# Substitutions in a nanobody against a PemK-like toxin

The target was a PemK-like, MazF-like toxin of a type II toxin-antitoxin system from Paracoccaceae.

Target sequence: MRDAAAVPAGTQVPAVGSVHGFRFSFGEQNIRYPHPGIVVMSRVGQKDGKTRCGVIALAITHSTQKTNWDNKDVLRIPVQELERMGLDTAEQWVCLFEQAVAYFPEDTKWIASAGSAHLGQASESFTSLVLEAWNDFRRSR

Starting nanobody, numbered sequentially along the chain: DVQLQESGGGLVQAGGSLRLSCAASGSDTIYFLEGWWRQAPGKEREFVARIIDVSYITLADSVKGRFTISIDSAENTLALQMNRLKPEDTAVYYCFAVSYRDYWGQGTQVTVSS

Predicted complex (target, then binder):
């Protein structure tokens, strides 16, 4: 349980499992457009005399190029979660290998198809699966 | 680069308590103090505890019920409260932070005597 006294009034703190737009590198070859990302880490701290929120988000993509990725490198998003997460109905994947480290909300990016930089929120159960998959992926590194 | 410094280690009798703390310095890079690992002599480094936030805390089975992990948001420090210490808890304890890459502390020795 977070200490409410440690978060100044007016500070936006995105929930773990929330979905927003970010810029991802995709191994330096795929930096053309912002992508949705699911937040897996969110912390408020002090930087340069200001209260700032930092996040880590994992990229979400429609990619059909799965032959270049091990099945352990991605997590398929169940169809029931797509609407909750503010995503379209096409098959989509969380990329466990592709993270953005960013200030929130300053570094969020507009997602044209959503008409917003802030898209939605995964269920608690799917959020837990994402966190577990991300932890397992990082342990093999 | 982020530099992590652990403190609070030492020698304690079995059944005692210690509180480890970890603070970061030295970088403009965004980082997240995440957890603790430990390594006993001749053994592989093992996971102890991790915190994503208050709703997502993971403890190794060997320390559940005895150790508590927390973040002090005001001081931006990571803490590990260790109660009912056993000789098997003797190890060097490392703080861990995540960012674009992983950062590790230099470690603090915890020694639990019979």
């Amino acid at each position: 349980m977070r200490d409410a006294a440690a978060v100044p009034a007016g500070t936006q703190v995105p929930a773990v499992g929330s979905v927003h737009g970010f810029r991802f590198s995709f191994g330096e070859q795929n930096i053309r457009y912002p992508h949705p990302g699911i937040v897996v880490m969110s912390r408020v701290g002090q930087k340069d005399g200001k209260t700032r929120c930092g996040v880590i988000a994992l990229a979400i993509t429609h990619s059909t190029q799965k032959t270049n990725w091990d099945n352990k490198d991605v997590l398929r998003i169940p169809v029931q979660e797509l609407e909750r997460m503010g995503l379209d109905t096409a098959e989509q994947w969380v990329c466990l290998f592709e993270q953005a480290v960013a200030y929130f909300p300053e570094d969020t990016k507009w997602i044209a198809s959503a008409g917003s930089a802030h898209l939605g929120q995964a269920s608690e159960s799917f959020t837990s699966l994402v966190l577990e998959a991300w932890n397992d992926f990082r342990r093999s590194r | 680069d982020v530099q992590l410094q652990e403190s609070g280690g030492g020698l304690v009798q079995a059944g005692g308590s210690l509180r480890l703390s970890c603070a970061a310095s030295g970088s403009d890079t965004i980082y997240f103090l995440e957890g603790w690992w430990r390594q006993a002599p001749g053994k592989e480094r093992e996971f102890v505890a991790r915190i994503i936030d208050v709703s997502y805390i993971t403890l190794a089975d060997s320390v559940k019920g005895r150790f508590t992990i927390s973040i002090d948001s005001a001081e931006n420090t990571l803490a590990l409260q260790m109660n009912r210490l056993k000789p098997e808890d003797t190890a060097v304890y490392y703080c861990f932070a995540v960012s674009y890459r992983d950062y590790w502390g230099q470690g603090t020795q915890v020694t639990v005597s019979s």

All structures and binding outcomes described here were computed, not measured.

1. The starting nanobody, the first template, received D to S at position 28 in CDR1 and I to P at position 52 in CDR2. D28 had formed a salt bridge with target K47, while I52 had touched target M41 and made a backbone hydrogen bond to target R43. Predicted affinity decreased. S28 only grazed K47, and P52 touched target M41 and L131 without the backbone bond. Serine lacks the charge and proline lacks a backbone NH, so either could have contributed.

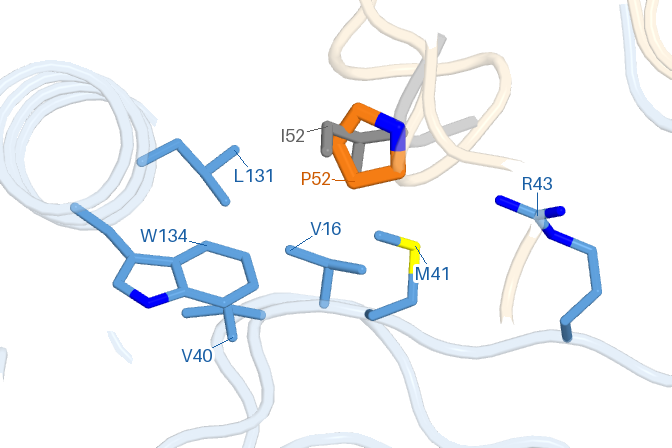
I to P at position 52 near target M41, R43 and L131, with the old side chain gray, the new one orange and target residues blue. These views use one predicted model apiece and draw its polar contacts as dashes; the discussion ignores those that don't recur across predictions.

2. The same residues, facing target K47, M41 and R43, changed by D to N at position 28 and I to Y at position 52. This variant was predicted to bind more tightly and became the template. N28 hydrogen-bonded to K47. Y52 paired backbones with target S42, lay against target L131 and hydrogen-bonded to target N135, while binder D53 gained contacts with target V16 and S42. Tyrosine's length and hydroxyl plausibly let it link the target's strand and helix, though neither substitution was tested alone.

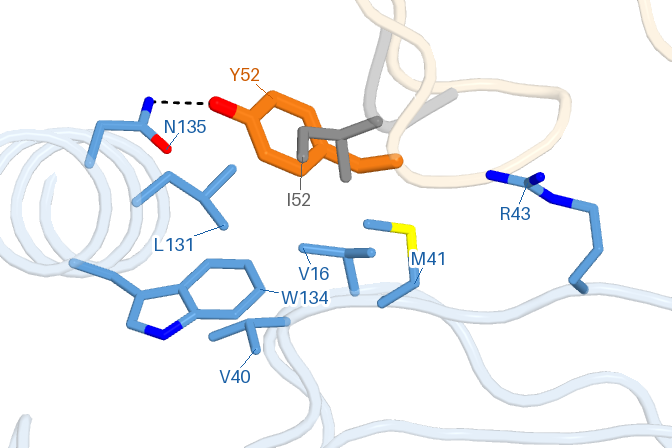
I to Y at position 52 near target M41, L131 and N135.

3. Next came N to D at position 28, beside target K47, and I to L at position 30, which rested on target V101, A102 and Y103. Predicted affinity was essentially unchanged, and the template stayed. D28 restored the salt bridge, and L30 added target G54 to the same patch. Both sites apparently tolerated these similar side chains.

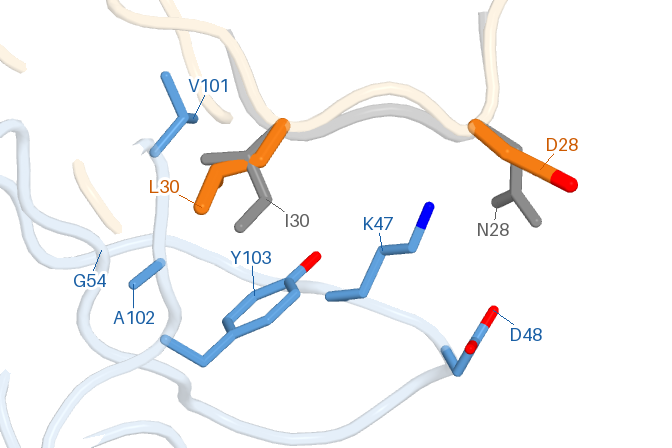
I to L at position 30 and N to D at position 28 near target K47, V101 and Y103.

4. This step combined F to P at position 32 with R to Y at position 50. F32 had nestled among target M41, R43, G54, V55 and I56, and R50 had sat near the like-charged target R138. The calculation strongly disfavored the pair. No reliable binding arrangement emerged, so contacts could not explain it, although proline might have distorted CDR1.

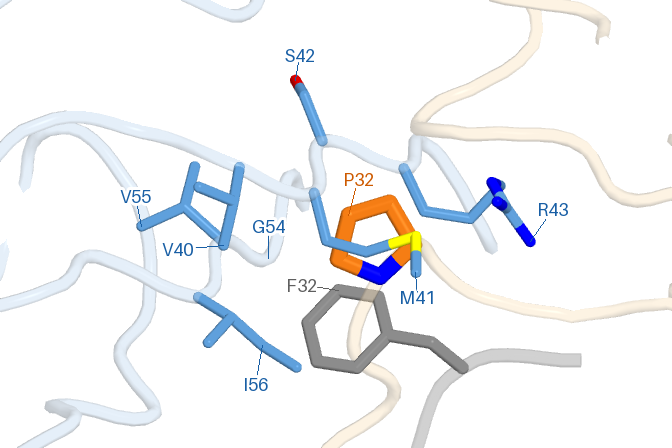
F to P at position 32, overlaid on the earlier pose, near target M41, R43 and I56.

5. Three substitutions followed: I to L at position 30, F to G at position 32 and S to Y at position 99 in CDR3. The old residues had met the target's V101 patch, M41 patch and Q99, respectively. The variant was predicted to bind far more weakly. The nanobody shifted: G32 hardly reached M41 and L30 slid toward target G45 and R52, although Y99 kept the backbone bond to Q99. Removing the side chain at 32 probably removed a hydrophobic anchor.

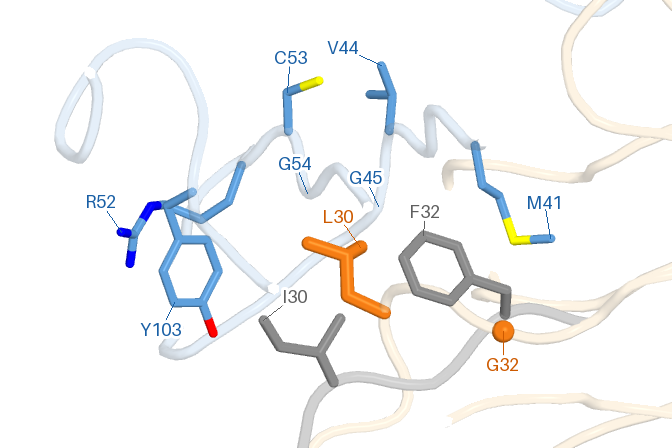
I to L at position 30 and F to G at position 32 near target M41, G45 and Y103, with the old binder overlaid on the new pose.

6. CDR2 received R to S at position 50, D to Y at position 53 and Y to S at position 56. On the target, these sites had faced R138, the V16 and S42 pair, and L131, respectively. Predicted affinity decreased sharply. Both serines made only glancing contact, and Y53 lay on target V13 instead. Lost packing and the lost hydrogen bond to V16 may have outweighed any relief of charge repulsion.

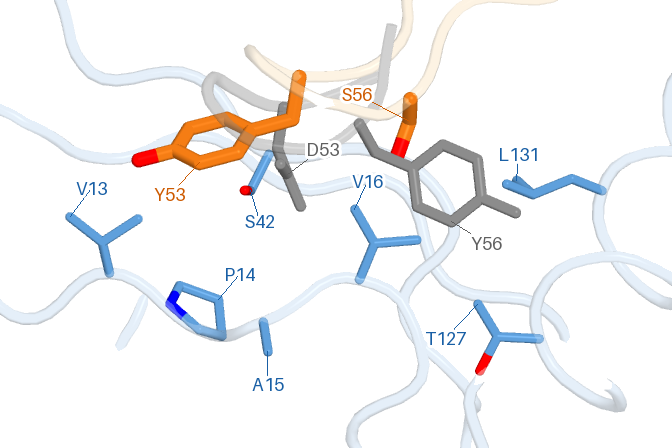
D to Y at position 53 and Y to S at position 56 near target V13, V16 and L131.

7. E to I at position 34 accompanied Y to F at position 56. E34 had touched target M41 and formed a salt bridge with target R138, while Y56 had rested on target L131. The variant scored far below the template. It docked differently, with I34 making no lasting contact and F56 against target N135, R138 and R139. The salt bridge may have helped orient the nanobody.

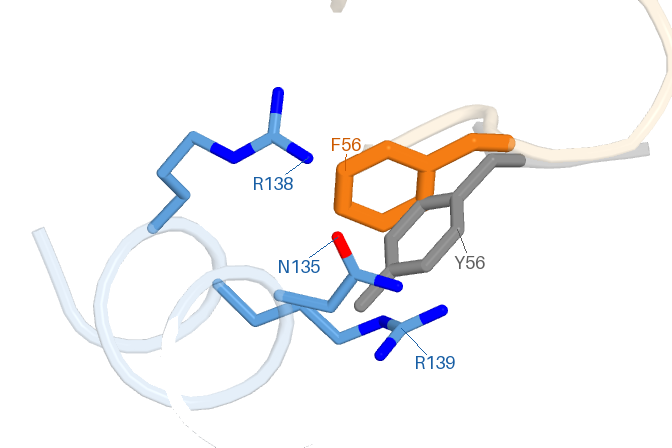
Y to F at position 56 near target N135, R138 and R139, with the old binder overlaid on the new pose.

8. The substitutions were E to W at position 34, D to Q at position 53 and Y to W at position 56, at sites touching target R138, V16 and L131, respectively. They were predicted to weaken binding greatly. The nanobody could not be placed with confidence, so crowding by two tryptophans and loss of the salt bridge remained conjectures.

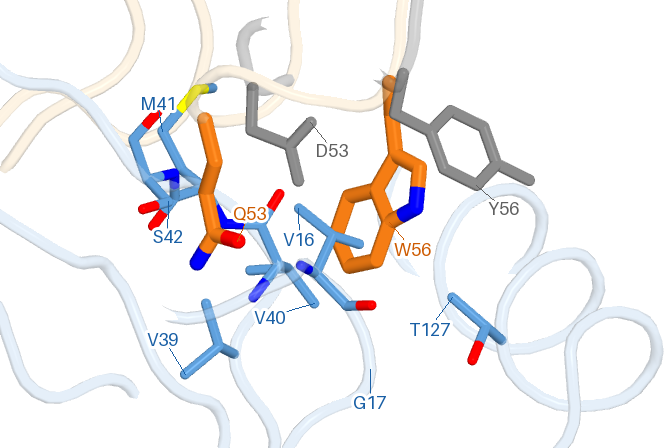
D to Q at position 53 and Y to W at position 56, overlaid on the earlier pose, near target V16, S42 and T127.

9. CDR1 took N to D at position 28, F to L at position 32 and E to Y at position 34, where the target partners had included K47, M41 and R138. The calculation disfavored the set. D28 paired with K47 and L32 covered the phenylalanine's patch, but Y34 traded the R138 salt bridge for a hydrogen bond to target N135. That trade seemed the likeliest cost.

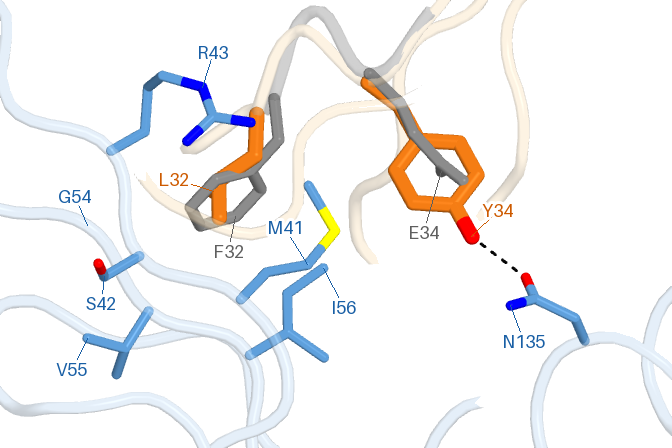
F to L at position 32 and E to Y at position 34 near target M41, I56 and N135.

10. Y to I at position 52 came with D to N at position 53. Y52 had linked target S42, L131 and N135, and D53 had hydrogen-bonded to the backbone of target V16. Predicted affinity decreased. I52 touched target M41 and L131 but could not bond to N135, and N53 only skimmed the surface. This fitted a role for tyrosine in step 2, without isolating it.

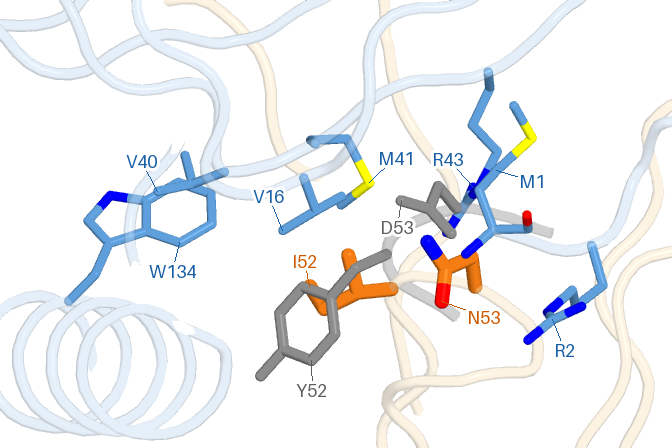
Y to I at position 52 and D to N at position 53 near target V16, M41 and R43.

11. Two acidic residues changed: E to D at position 34, against target M41 and R138, and D to S at position 53, against target V16 and S42. The variant scored below the template. D34 kept both contacts, while S53 only brushed its neighbors. The shorter aspartate may have made a less favorable salt bridge, but the contacts did not settle the cause.

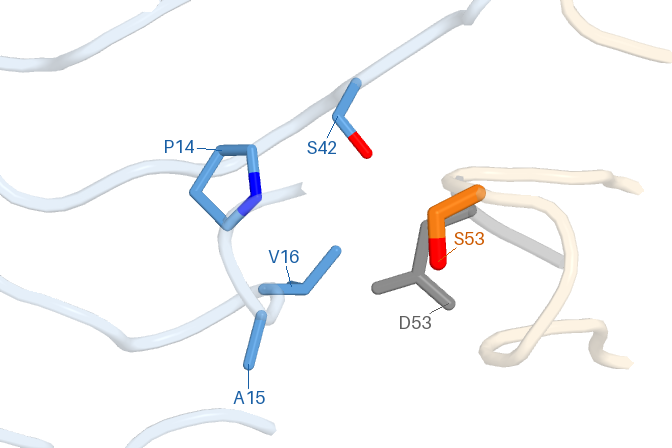
D to S at position 53 near target V16 and S42.

12. This step joined I to L at position 30, F to L at position 32 and D to S at position 53. The old residues had met the target's V101 patch, M41 patch and V16, respectively. The calculation favored this variant, which became the template. L30 added target G54 and L32 added target S42, while S53 made little contact. Binder I51 and Y52 gained contacts with target R43, and framework N76 reached target G45. Each substitution had appeared earlier without a gain, so the combination perhaps let the nanobody settle closer.

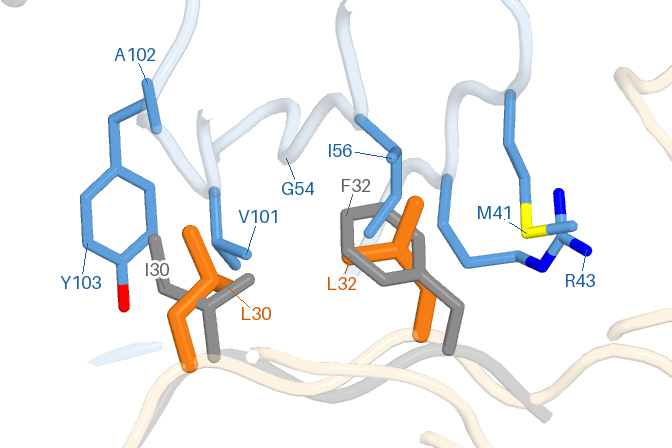
F to L at position 32 and I to L at position 30 near target M41, G54 and V101.

13. L to Y at position 30 was paired with Y to I at position 56. L30 had touched target G54 and V101 through Y103, and Y56 had spanned target V16 and L131. The pair was predicted to weaken binding. Y30 lost G54 and I56 lost L131, suggesting a poorer fit at one or both sites.

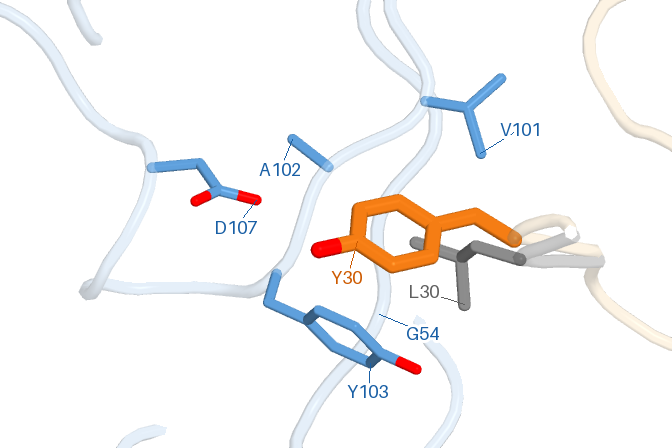
L to Y at position 30 near target G54, V101 and Y103.

14. Next were R to W at position 50, near target R138, and Y to W at position 100, where tyrosine had lain against target V101 and hydrogen-bonded to its backbone. Predicted affinity decreased steeply. W50 settled on target N135 and R138, but W100 scarcely reached V101. Losing the tyrosine's hold plausibly cost more than the new packing returned.

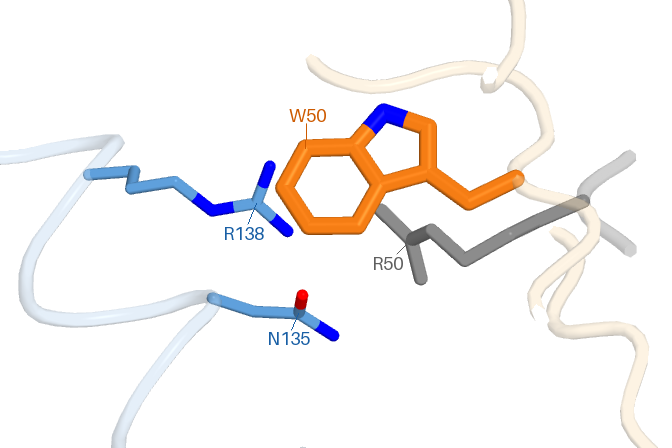
R to W at position 50 near target N135 and R138.

15. The template received N to D at position 28, L to F at position 32 and I to T at position 57. N28 had by now only grazed target K47, L32 had filled the target's M41 patch, and I57 had lacked a lasting contact. The variant scored level with the template and was not kept. D28 made a backbone hydrogen bond to K47, F32 covered nearly the same patch, and T57 stayed clear. Leucine at 32 therefore seemed unlikely to explain step 12 alone.

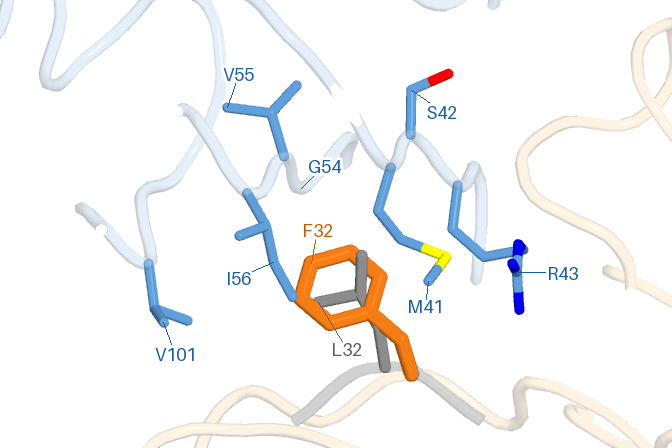
L to F at position 32 near target M41, R43 and I56.

16. This step made L to M at position 30, E to D at position 34 and V to Y at position 98. On the target, the first two sites had met the V101 patch and R138, and the third M41 and I56. The set was strongly disfavored by the calculation. M30 lost target A102, while D34 kept its salt bridge. Y98 lay instead on target Q99, W134 and R138, and binder S99 lost its backbone bond, suggesting that the ring was too bulky for valine's place.

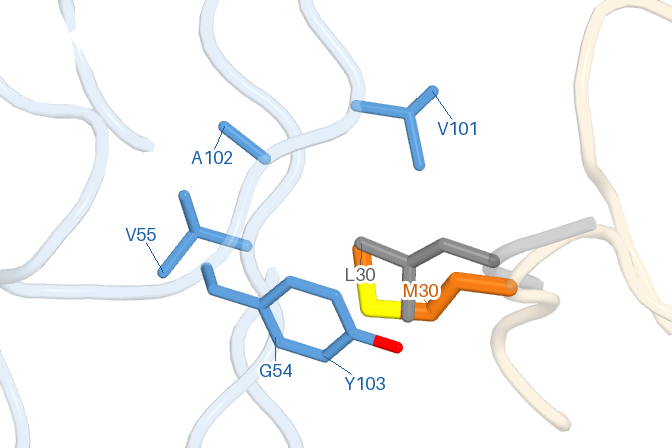
L to M at position 30 near target G54, A102 and Y103.

17. L to K at position 33, Y to I at position 52 and Y to N at position 100 came together. The old residues had hydrogen-bonded to target R43, N135 and V101, respectively. The variant was predicted to bind much more weakly. K33 kept the backbone bond, but I52 lost the helix contacts, and both N100 and binder L30 let go of V101. Losing two tyrosines probably loosened both sides of the interface.

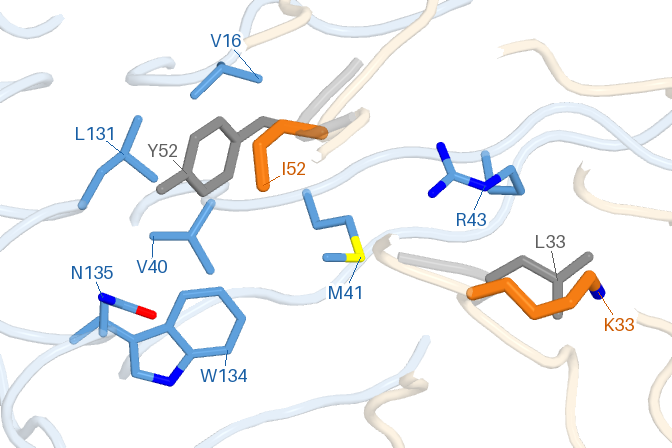
Y to I at position 52 and L to K at position 33 near target R43, L131 and N135.

18. S to L at position 53 accompanied V to W at position 54. S53 had brushed target V16, S42 and R43, and V54 had made no lasting contact. The variant scored far below the template. No dependable complex was predicted, leaving the cause unknown, though the added bulk might have crowded CDR2.

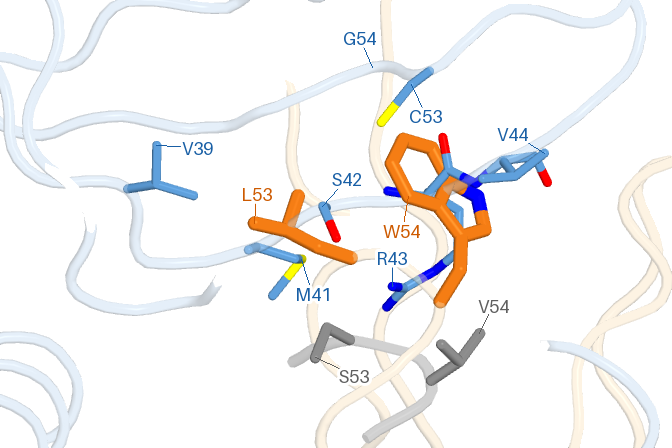
S to L at position 53 and V to W at position 54, overlaid on the earlier pose, near target S42, R43 and V44.

The best design came from step 12 and was predicted to bind far more tightly than the start. It carried D to N at position 28, I to L at position 30, F to L at position 32, I to Y at position 52 and D to S at position 53.

Final sequence: DVQLQESGGGLVQAGGSLRLSCAASGSNTLYLLEGWWRQAPGKEREFVARIYSVSYITLADSVKGRFTISIDSAENTLALQMNRLKPEDTAVYYCFAVSYRDYWGQGTQVTVSS

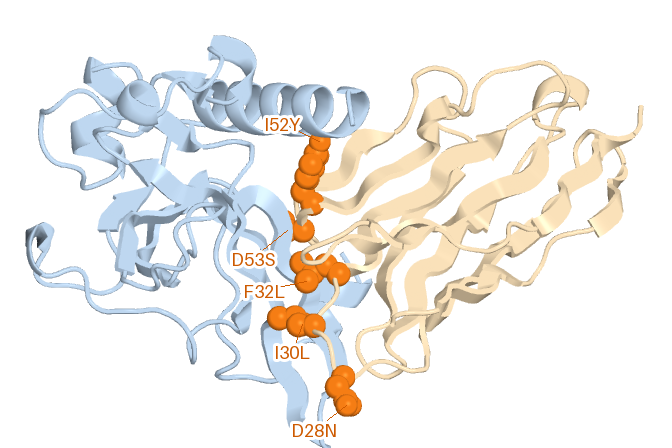
The final complex, with the target pale blue, the binder pale orange and side chains that differ from the start as orange spheres.

The predictions favored a binder that covered the target's strands with hydrophobic side chains: leucine or isoleucine at 30, leucine or phenylalanine at 32, and a compact valine at 98. Backbone hydrogen bonds from binder positions 33, 51, 52 and 99 supported that packing. They also favored glutamate at 34 opposite target R138, and tyrosines at 52, 56 and 100, reaching target N135, L131 and V101, respectively. Position 28 accepted asparagine or aspartate.

Because substitutions always came in groups, what to avoid was inferred. The predictions disfavored variants with glycine or proline at 32, a shortened or uncharged residue at 34, added bulk at 53, 54 or 98, or a replacement for any of those three tyrosines.